Target, a regulator from Salmonella: MGESIITNIISIIRERQSADNAPVKIRDIADAAGLSIYQVRSYLEQLRAVGVLEKVNAGKGAPGLWRLL

Starting antibody Fv: VH: QVQLQQSGPRLVRPSQTLSLTCAISGDSITKTGVFWSWIRQSPSRGLEWLGRTYTGLSRSNYYAVSVKSRITVNPDTSRNQFTLQLNSVTPEDTALYYCARMLSWATPEFAIDYWGQGTLVTVSS VL: QSALTQPASVSGSPGQSITISCTGTSSDIGNFLGVSWYQQHPDKAPKVLLYDASKRASGVSSRFSGSKSGNTASLTISGLQAEDQADYHCSSLTLANGYVFGGGTKLTVL

Structure prediction before any mutation:
């Protein structure tokens, strides 16, 4: 079963990132996935570690922005 | 019709650096949505993805854990090519080396869709 | 050890169907992402057949089909022909090991 959480997160990001190639807010990912921001961040960091995602620096205090490579 | 043409020496001595070049025609190394990768194949380990460079939206390199301490993949945008450097080689690095274009994770079509012709590199005294 | 396990060999007769399995073995069993399949004839580079477990690459015959259930992906070749004799490799992104290939399967057409 574990596949569906990570696969779903990737699908959510891909869909929202679309042709505009705009980074996606972590809150939007969490809301769409039905997960807490805490849970989503853990998955996003794992995906970043294997080169799937990058975190876009939005400045101090700004919400986390994420993008598929 | 993307074509990937490999070049580089076929014999390398232990402890030296293996260097290969992949020249791209019919596409640009800076194309968004694609990774430029190196893969090798040996009888004992089969196909192994080694690493890639990305020069589209950002400059990003990623390497397989097994070679991470010894590998560099460098883009050369002026020549539309990219290189593999693998330091401190041993006979276990003897393999058939391929360069390849890999569609990125940003599309559902991610796969390795174009491969170079392959270069058999022997690491031997 | 590959994180993706394939049978070492399979065989079939012309006109039959065969199936090659690819099973993830990471701690996130079933979490391998976007399974791709490649065909490799002797002395040639691999050629992509399927991506995203079941979608055919451009120009690939409908005799090649794929599926995924749980932590296992399958490649099925129907109407087996002599030219299908080749090595077949699966690949996927895994959280434990990054992008990996299976060990490969030699298909013999008898």
């Amino acid at each position: 079963m574990g596949e569906s959480i990570i696969t779903n997160i990737i699908s959510i990001i891909r869909e929202r990132q679309s042709a505009d190639n705009a980074p996606v807010k972590i809150r939007d990912i969490a809301d769409a996935a039905g997960l807490s921001i805490y849970q989503v961040r853990s998955y996003l960091e794992q995906l970043r570690a294997v080169g799937v995602l990058e975190k876009v620096n939005a400045g101090k205090g700004a919400p986390g922005l994420w993008r598929l490579l | 019709q993307v074509q990937l043409q490999q070049s580089g020496p076929r014999l390398v001595r232990p402890s030296q650096t293996l260097s290969l070049t992949c020249a791209i025609s019919g596409d640009s190394i800076t194309k968004t949505g694609v990774f430029w990768s190196w893969i090798r194949q040996s009888p004992s380990r089969g196909l192994e993805w080694l690493g890639r460079t990305y020069t589209g939206l950002s400059r990003s390199n990623y390497y397989a854990v097994s070679v991470k301490s010894r590998i560099t993949v460098n883009p050369d945008t002026s020549r539309n090519q990219f290189t593999l450097q693998l330091n401190s080689v041993t006979p276990e690095d003897t393999a058939l080396y391929y360069c390849a274009r890999m569609l990125s994770w940003a599309t559902p079509e991610f796969a390795i869709d174009y491969w170079g012709q392959g270069t058999l590199v022997t690491v031997s005294s | 050890q590959s994180a993706l396990t394939q049978p070492a060999s399979v065989s079939g007769s012309p006109g039959q169907s065969i199936t090659i399995s690819c099973t993830g073995t990471s701690s996130d069993i079933g979490n391998f992402l976007g399974v791709s399949w490649y065909q490799q004839h002797p002395d040639k580079a691999p050629k992509v057949l399927l991506y995203d477990a079941s979608k055919r690459a451009s120009g690939v015959s409908s005799r090649f089909s794929g599926s995924k259930s749980g932590n296992t992906a399958s490649l099925t070749i129907s109407g087996l022909q002599a030219e299908d004799q080749a090595d077949y490799h699966c690949s996927s992104l895994t959280l434990a090991n990054g992008y990996v290939f299976g060990g490969g399967t030699k298909l013999t057409v008898l």

HC and LC mark the binder's heavy and light chains, each numbered sequentially rather than by an antibody scheme. All structures and outcomes here were computed, and none was tested experimentally.

The site spanned helical target residues around I6, I10, R14 and Q46 to V50, the G51–V52 loop, strand residue E54, and the end of the chain at R67 to L69. In the starting design, the LC lay mainly against the helices, while the HC surrounded target L69 and hydrogen-bonded to R14, E54 and the backbone of G51.

## Variant 1: HC S104E

The predicted consequence of HC S104E was greatly weakened binding, and the starting design was kept. This CDR-H3 serine had hydrogen-bonded to the backbone of target L69. A longer, negatively charged side chain may have been unwelcome beside the end of the target chain, but the complex could not be modelled reliably enough to tell.

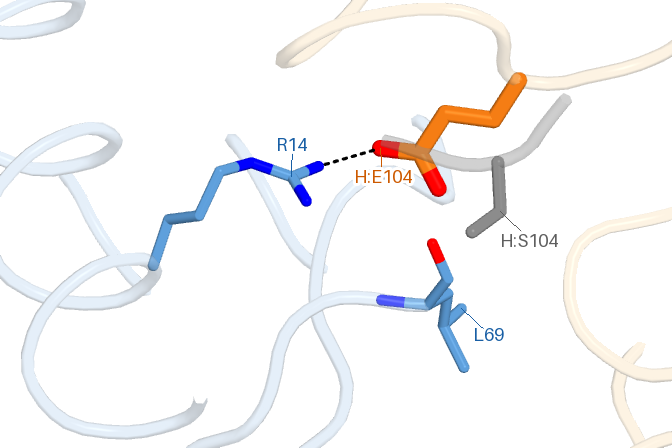
HC S104E is shown with the old side chain in gray, the new one in orange, and target R14 and L69 in blue. Each close-up shows one of several predicted models, with close polar atoms joined by dashes; the text counts only contacts that most of the models share.

## Variant 2: HC G33N

Carrying HC G33N, the binder was predicted to bind better than the starting design, and the edit was retained. Neither residue made a lasting target contact from this CDR-H1 position. Elsewhere, HC S104 lost its bond to target L69 and LC L95 left target I6, so the contacts did not explain the gain.

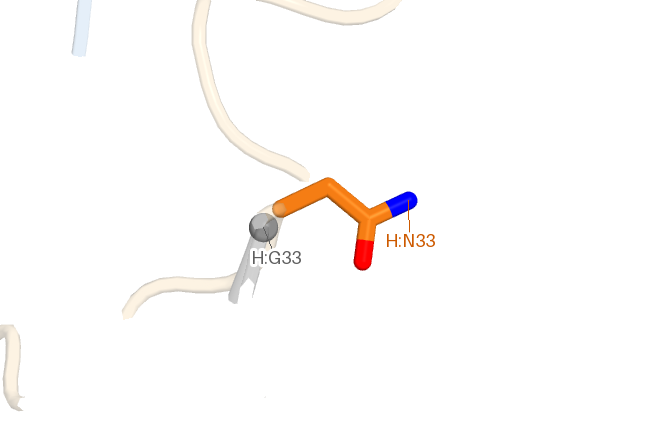
HC G33N is shown, with no target residue near enough to draw.

## Variant 3: LC I29P

Swapping in LC I29P gave a stronger predicted binder, which became the best design so far. This CDR-L1 position had no consistent target contact before or after, although LC L95 gained packing against target L47. Proline restricts the backbone and may have helped by shaping the loop.

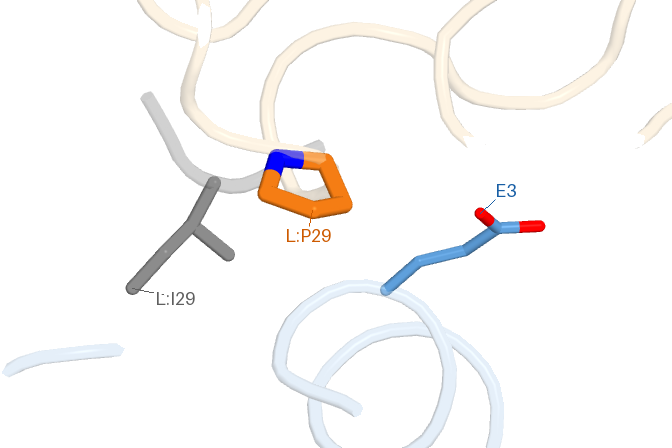
LC I29P is shown near target E3, with the old binder laid onto the new pose.

## Variant 4: HC S58D

Put simply, HC S58D made the modelled binder hold the target less tightly, and it was dropped. The CDR-H2 serine had hydrogen-bonded to target E54, whereas aspartate found no stable partner. The likely cost was exchanging a hydroxyl donor for a negative charge facing another carboxylate.

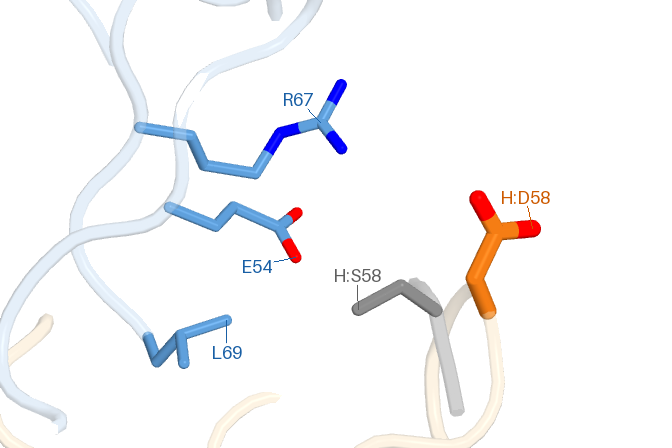
HC S58D is shown with target E54, R67 and L69.

## Variant 5: HC R52K/LC G98M

Against the best design so far, HC R52K/LC G98M came out about equal in predicted binding and was not adopted. In CDR-H2, HC R52 had hydrogen-bonded to the backbone of target G51, while lysine only grazed V50 and G51. In CDR-L3, methionine packed against target V50, which glycine had scarcely reached.

HC Y62, W105 and A106 gained packing, but the latter two lost their backbone bonds to target L69. Gains and losses may have cancelled.

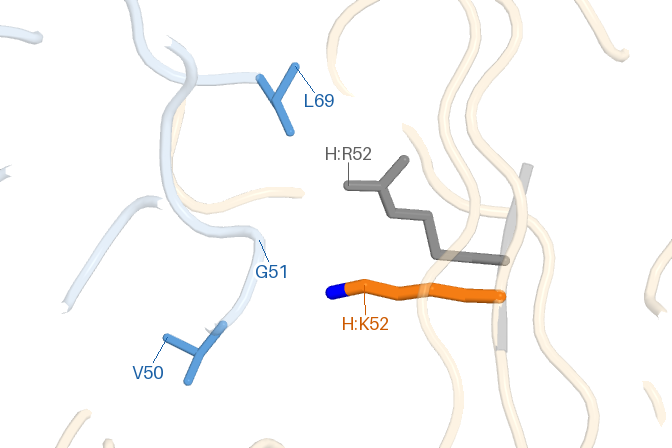
HC R52K is shown with target V50, G51 and L69.

## Variant 6: HC R52Q/LC L33R

HC R52Q/LC L33R resulted in much weaker predicted binding, and neither edit was kept. Glutamine lost the bond to target G51. In CDR-L1, leucine had rested against target I6; arginine packed against I10 instead and brought its positive charge close to target R14. HC A106 gained contact with target L68. The lost bond and the charge repulsion were both plausible costs, but this variant could not separate them.

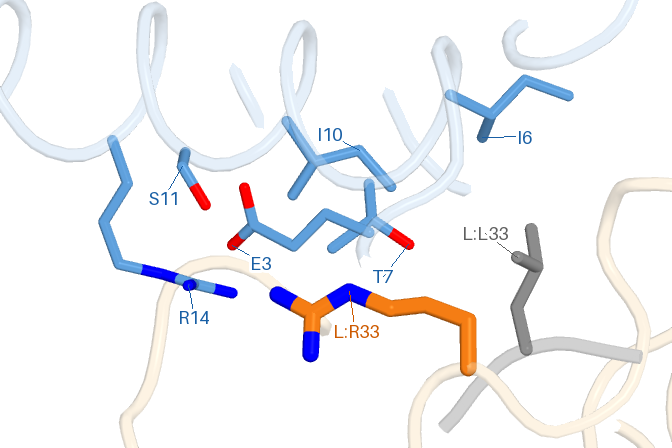
LC L33R is shown with nearby target residues, including I6, I10 and R14.

## Variant 7: LC L93A/L95T

With LC L93A/L95T, the binder was expected to bind far worse than the best design so far, so both CDR-L3 leucines stayed. LC L93 had covered target V50 and V52, and LC L95 had covered Q46 and L47. Their smaller replacements only skimmed the target around A49 and V50.

The pose shifted, giving LC A96 a backbone bond to target A49 but separating HC R52 from G51 and HC Y62 from V50 and G51. The leucines' combined nonpolar bulk probably helped seat both chains.

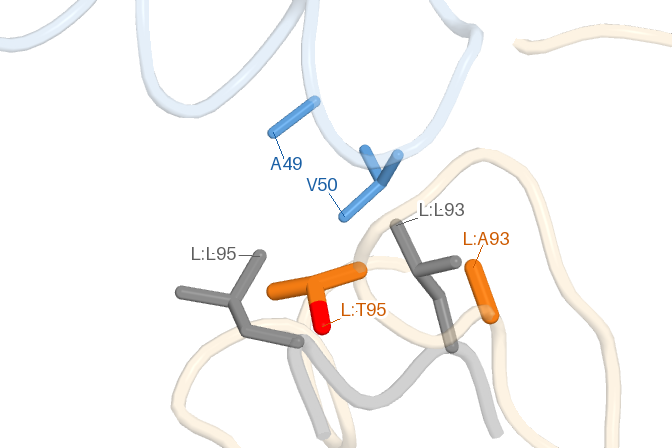
LC L93A/L95T is shown with target A49 and V50, with the old binder laid onto the new pose.

## Variant 8: HC R52T/S104Y

Introducing HC R52T/S104Y left a much weaker predicted binder, and the pair was discarded. Threonine lost the bond to target G51. Tyrosine replaced serine's bond to the target L69 backbone with one to the V52 backbone, and packed against L69.

The binder moved, with HC A106 taking over the bond to target R14 from HC W105. Despite new packing elsewhere, HC Y54 lost target L69 and HC W105 lost V52. The bulky ring may have forced this rearrangement, though neither edit was isolated.

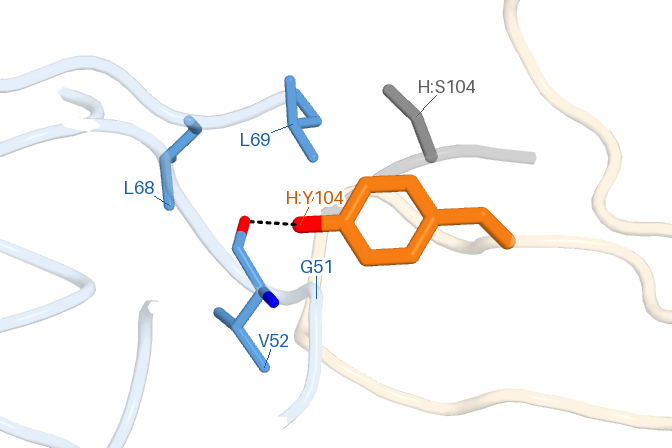
HC S104Y is shown with target G51, V52, L68 and L69.

## Variant 9: LC L95Q/G98W

In short, LC L95Q/G98W made the predicted grip far looser and was not carried forward. Glutamine lay against target V50, away from leucine's partners Q46 and L47. Where glycine had hardly touched, tryptophan packed against target V50 and G51 and bonded to the V50 backbone.

HC W105 gained target I10, but HC R52 lost G51, HC Y62 lost V50 and LC L93 lost V52. The new side chains appeared to displace more useful contacts than they supplied.

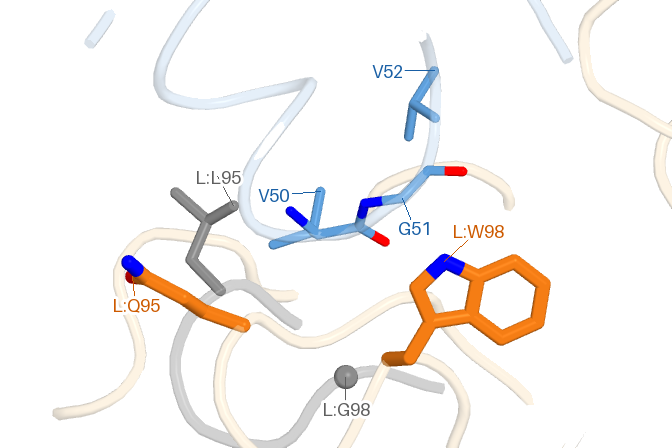
LC L95Q/G98W is shown with target V50, G51 and V52, with the old binder laid onto the new pose.

## Variant 10: HC W105Q

Compared with the best design so far, HC W105Q was worse in computed binding and was set aside. Glutamine kept this CDR-H3 position's backbone bond to target R14 and its packing against V52, and added a side-chain bond to R14. However, the backbone bond to target L69 disappeared. A flexible polar side chain may have gained too little from its new bond to repay the cost of leaving water.

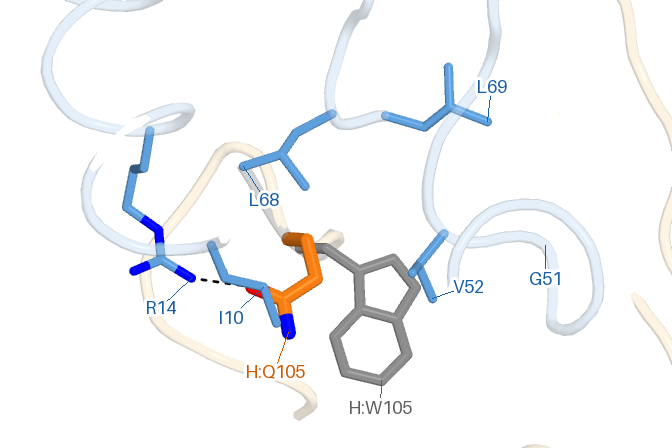
HC W105Q is shown with target residues including R14, V52 and L69.

## Variant 11: HC L57G

The modelled effect of HC L57G was weakened binding, so the leucine remained. It had packed against target R67 from CDR-H2, whereas glycine made no lasting contact, and neighboring HC S58 lost its bond to target E54. Removing the side chain probably both cost packing and loosened the loop.

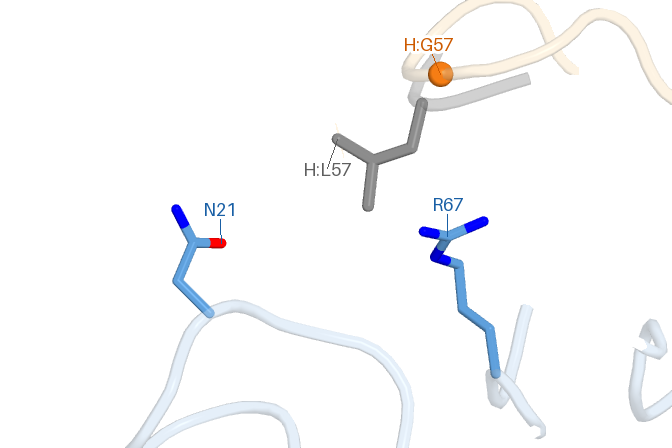
HC L57G is shown with target N21 and R67.

## Variant 12: HC W105P

Carrying HC W105P, the binder was predicted to bind better and became the best design so far. Proline retained the backbone bond to target R14 and the packing against V52. It has no backbone NH to donate, and both it and HC A106 lost their backbone bonds to target L69.

In exchange, HC F35 packed against target V52 and HC A106 against L68. Since glutamine had also lost a bond to target L69, the difference plausibly lay in proline's compact, rigid, nonpolar ring and the closer packing around it.

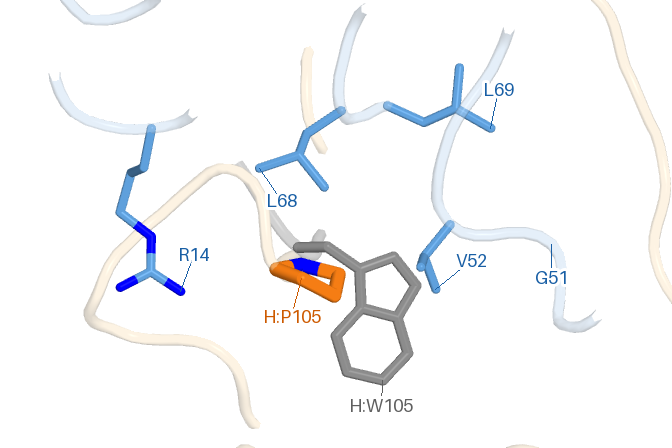
HC W105P is shown with target residues including R14, V52, L68 and L69.

## Variant 13: HC R52E

With HC R52E swapped in, the binder ended up far weaker in the prediction, and arginine was retained. Glutamate lost the bond to the target G51 backbone, consistent with a carboxylate being unable to donate to a carbonyl. The loss spread further, as HC F35 left target V52 and HC T107 lost its backbone bond to target R14.

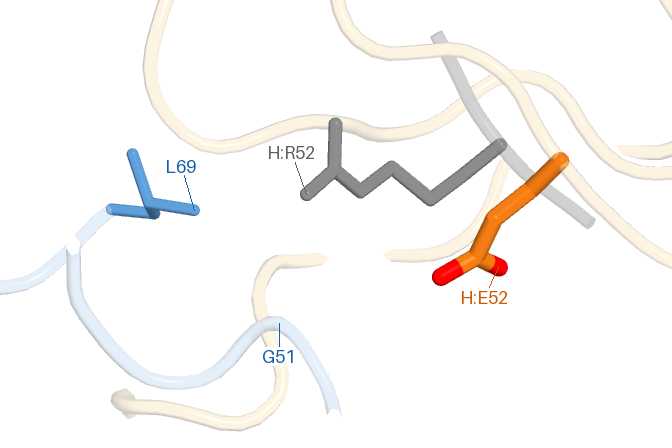
HC R52E is shown with target G51 and L69.

## Variant 14: LC G30D/G34L

Put simply, LC G30D/G34L made the modelled binder stick more tightly, and both CDR-L1 edits were kept. LC G30 had only brushed target S4 and I6; aspartate hydrogen-bonded to S4 and the I5 backbone and packed against I6. Carboxylates often suit the start of a helix, where backbone NH groups are exposed.

LC L34 lightly touched target I10 and R14, where glycine had made no regular contact. Elsewhere, HC P108 lost packing against target R14 and LC L93 against V50. The contacts suggested a role for aspartate, but neither edit was tried alone.

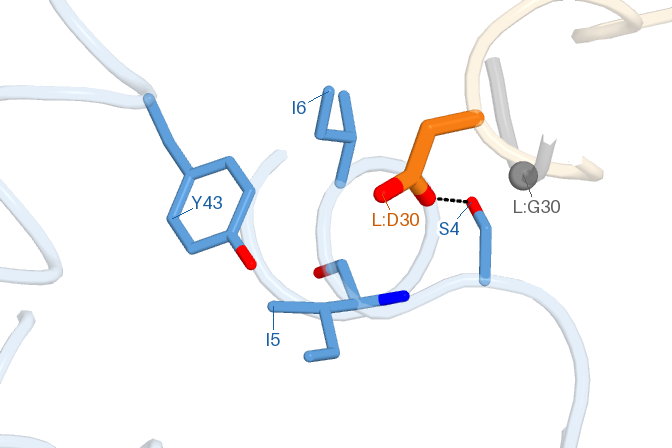
LC G30D is shown with target S4, I5, I6 and Y43.

## Variant 15: HC R52K

Set against the best design so far, HC R52K alone was far worse in predicted binding and was rejected. Lysine kept the bond to the target G51 backbone, and HC Y62 and P108 gained packing. However, HC N33 and L57 lost contact with target N21, and HC F35 lost V52.

That one bond was apparently not enough, and arginine's broad, flat end may also have organized its neighbors. Lysine had been tolerated in variant 5, which could reflect either the accompanying LC G98M or the earlier background.

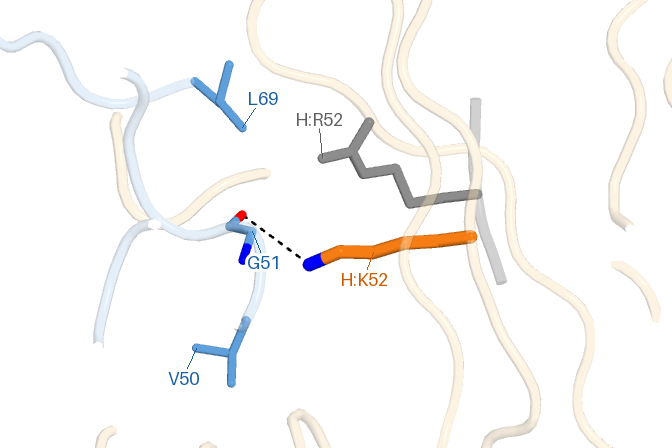
HC R52K is shown beside target V50, G51 and L69.

## Variant 16: HC T32A

The predicted consequence of HC T32A was essentially preserved binding, and the edit was not adopted. Threonine and alanine each made only glancing contact with target N21, suggesting that the hydroxyl at this CDR-H1 position contributed little.

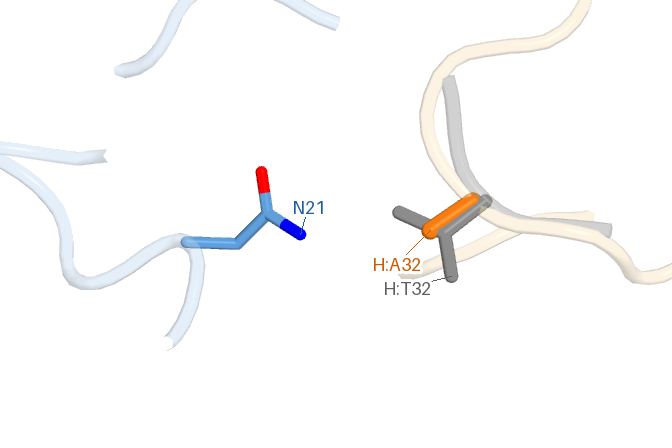
HC T32A is shown with target N21.

## The final design

The best design overall came from variant 14 and carried HC G33N/W105P and LC I29P/G30D/G34L. Its predicted binding was far better than that of the start, and its interface was modelled with confidence.

Final sequence: VH: QVQLQQSGPRLVRPSQTLSLTCAISGDSITKTNVFWSWIRQSPSRGLEWLGRTYTGLSRSNYYAVSVKSRITVNPDTSRNQFTLQLNSVTPEDTALYYCARMLSPATPEFAIDYWGQGTLVTVSS VL: QSALTQPASVSGSPGQSITISCTGTSSDPDNFLLVSWYQQHPDKAPKVLLYDASKRASGVSSRFSGSKSGNTASLTISGLQAEDQADYHCSSLTLANGYVFGGGTKLTVL

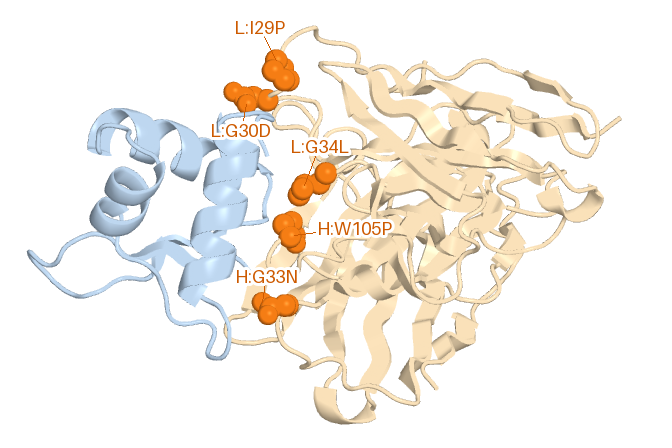
The whole final complex is shown with the target in pale blue, the binder in pale orange, and side chains that differ from the start as orange spheres.

## What this target wants

Around target V50 to V52, the predictions favored a backbone hydrogen bond surrounded by nonpolar packing. HC R52 supplied the bond to G51, with aromatic HC F35 and Y62 and aliphatic LC L93 nearby. LC L95 and L33 extended the packing onto the helices at target Q46 and I6.

Near target L69, they favored small HC S104 and compact HC P105, with the CDR-H3 backbone bonding to target R14. HC Y54 packed against L69, and in the final model HC N33 bonded to target N21 and the L69 backbone. At the edges, the preferred residues were leucine at HC 57 against target R67, a hydroxyl at HC 58 facing E54, and proline at LC 29. Aspartate at LC 30, together with LC L34, suited the helix beginning beside target S4.

The predictions argued against acidic residues at HC 52, 58 and 104, glutamine at HC 105 and glycine at HC 57. No variant replacing HC R52 improved predicted binding. Evidence from paired edits, and therefore less certain, also weighed against shrinking the CDR-L3 leucines or making them polar, putting large aromatics at HC 104 or LC 98, and placing a positive charge beside target R14.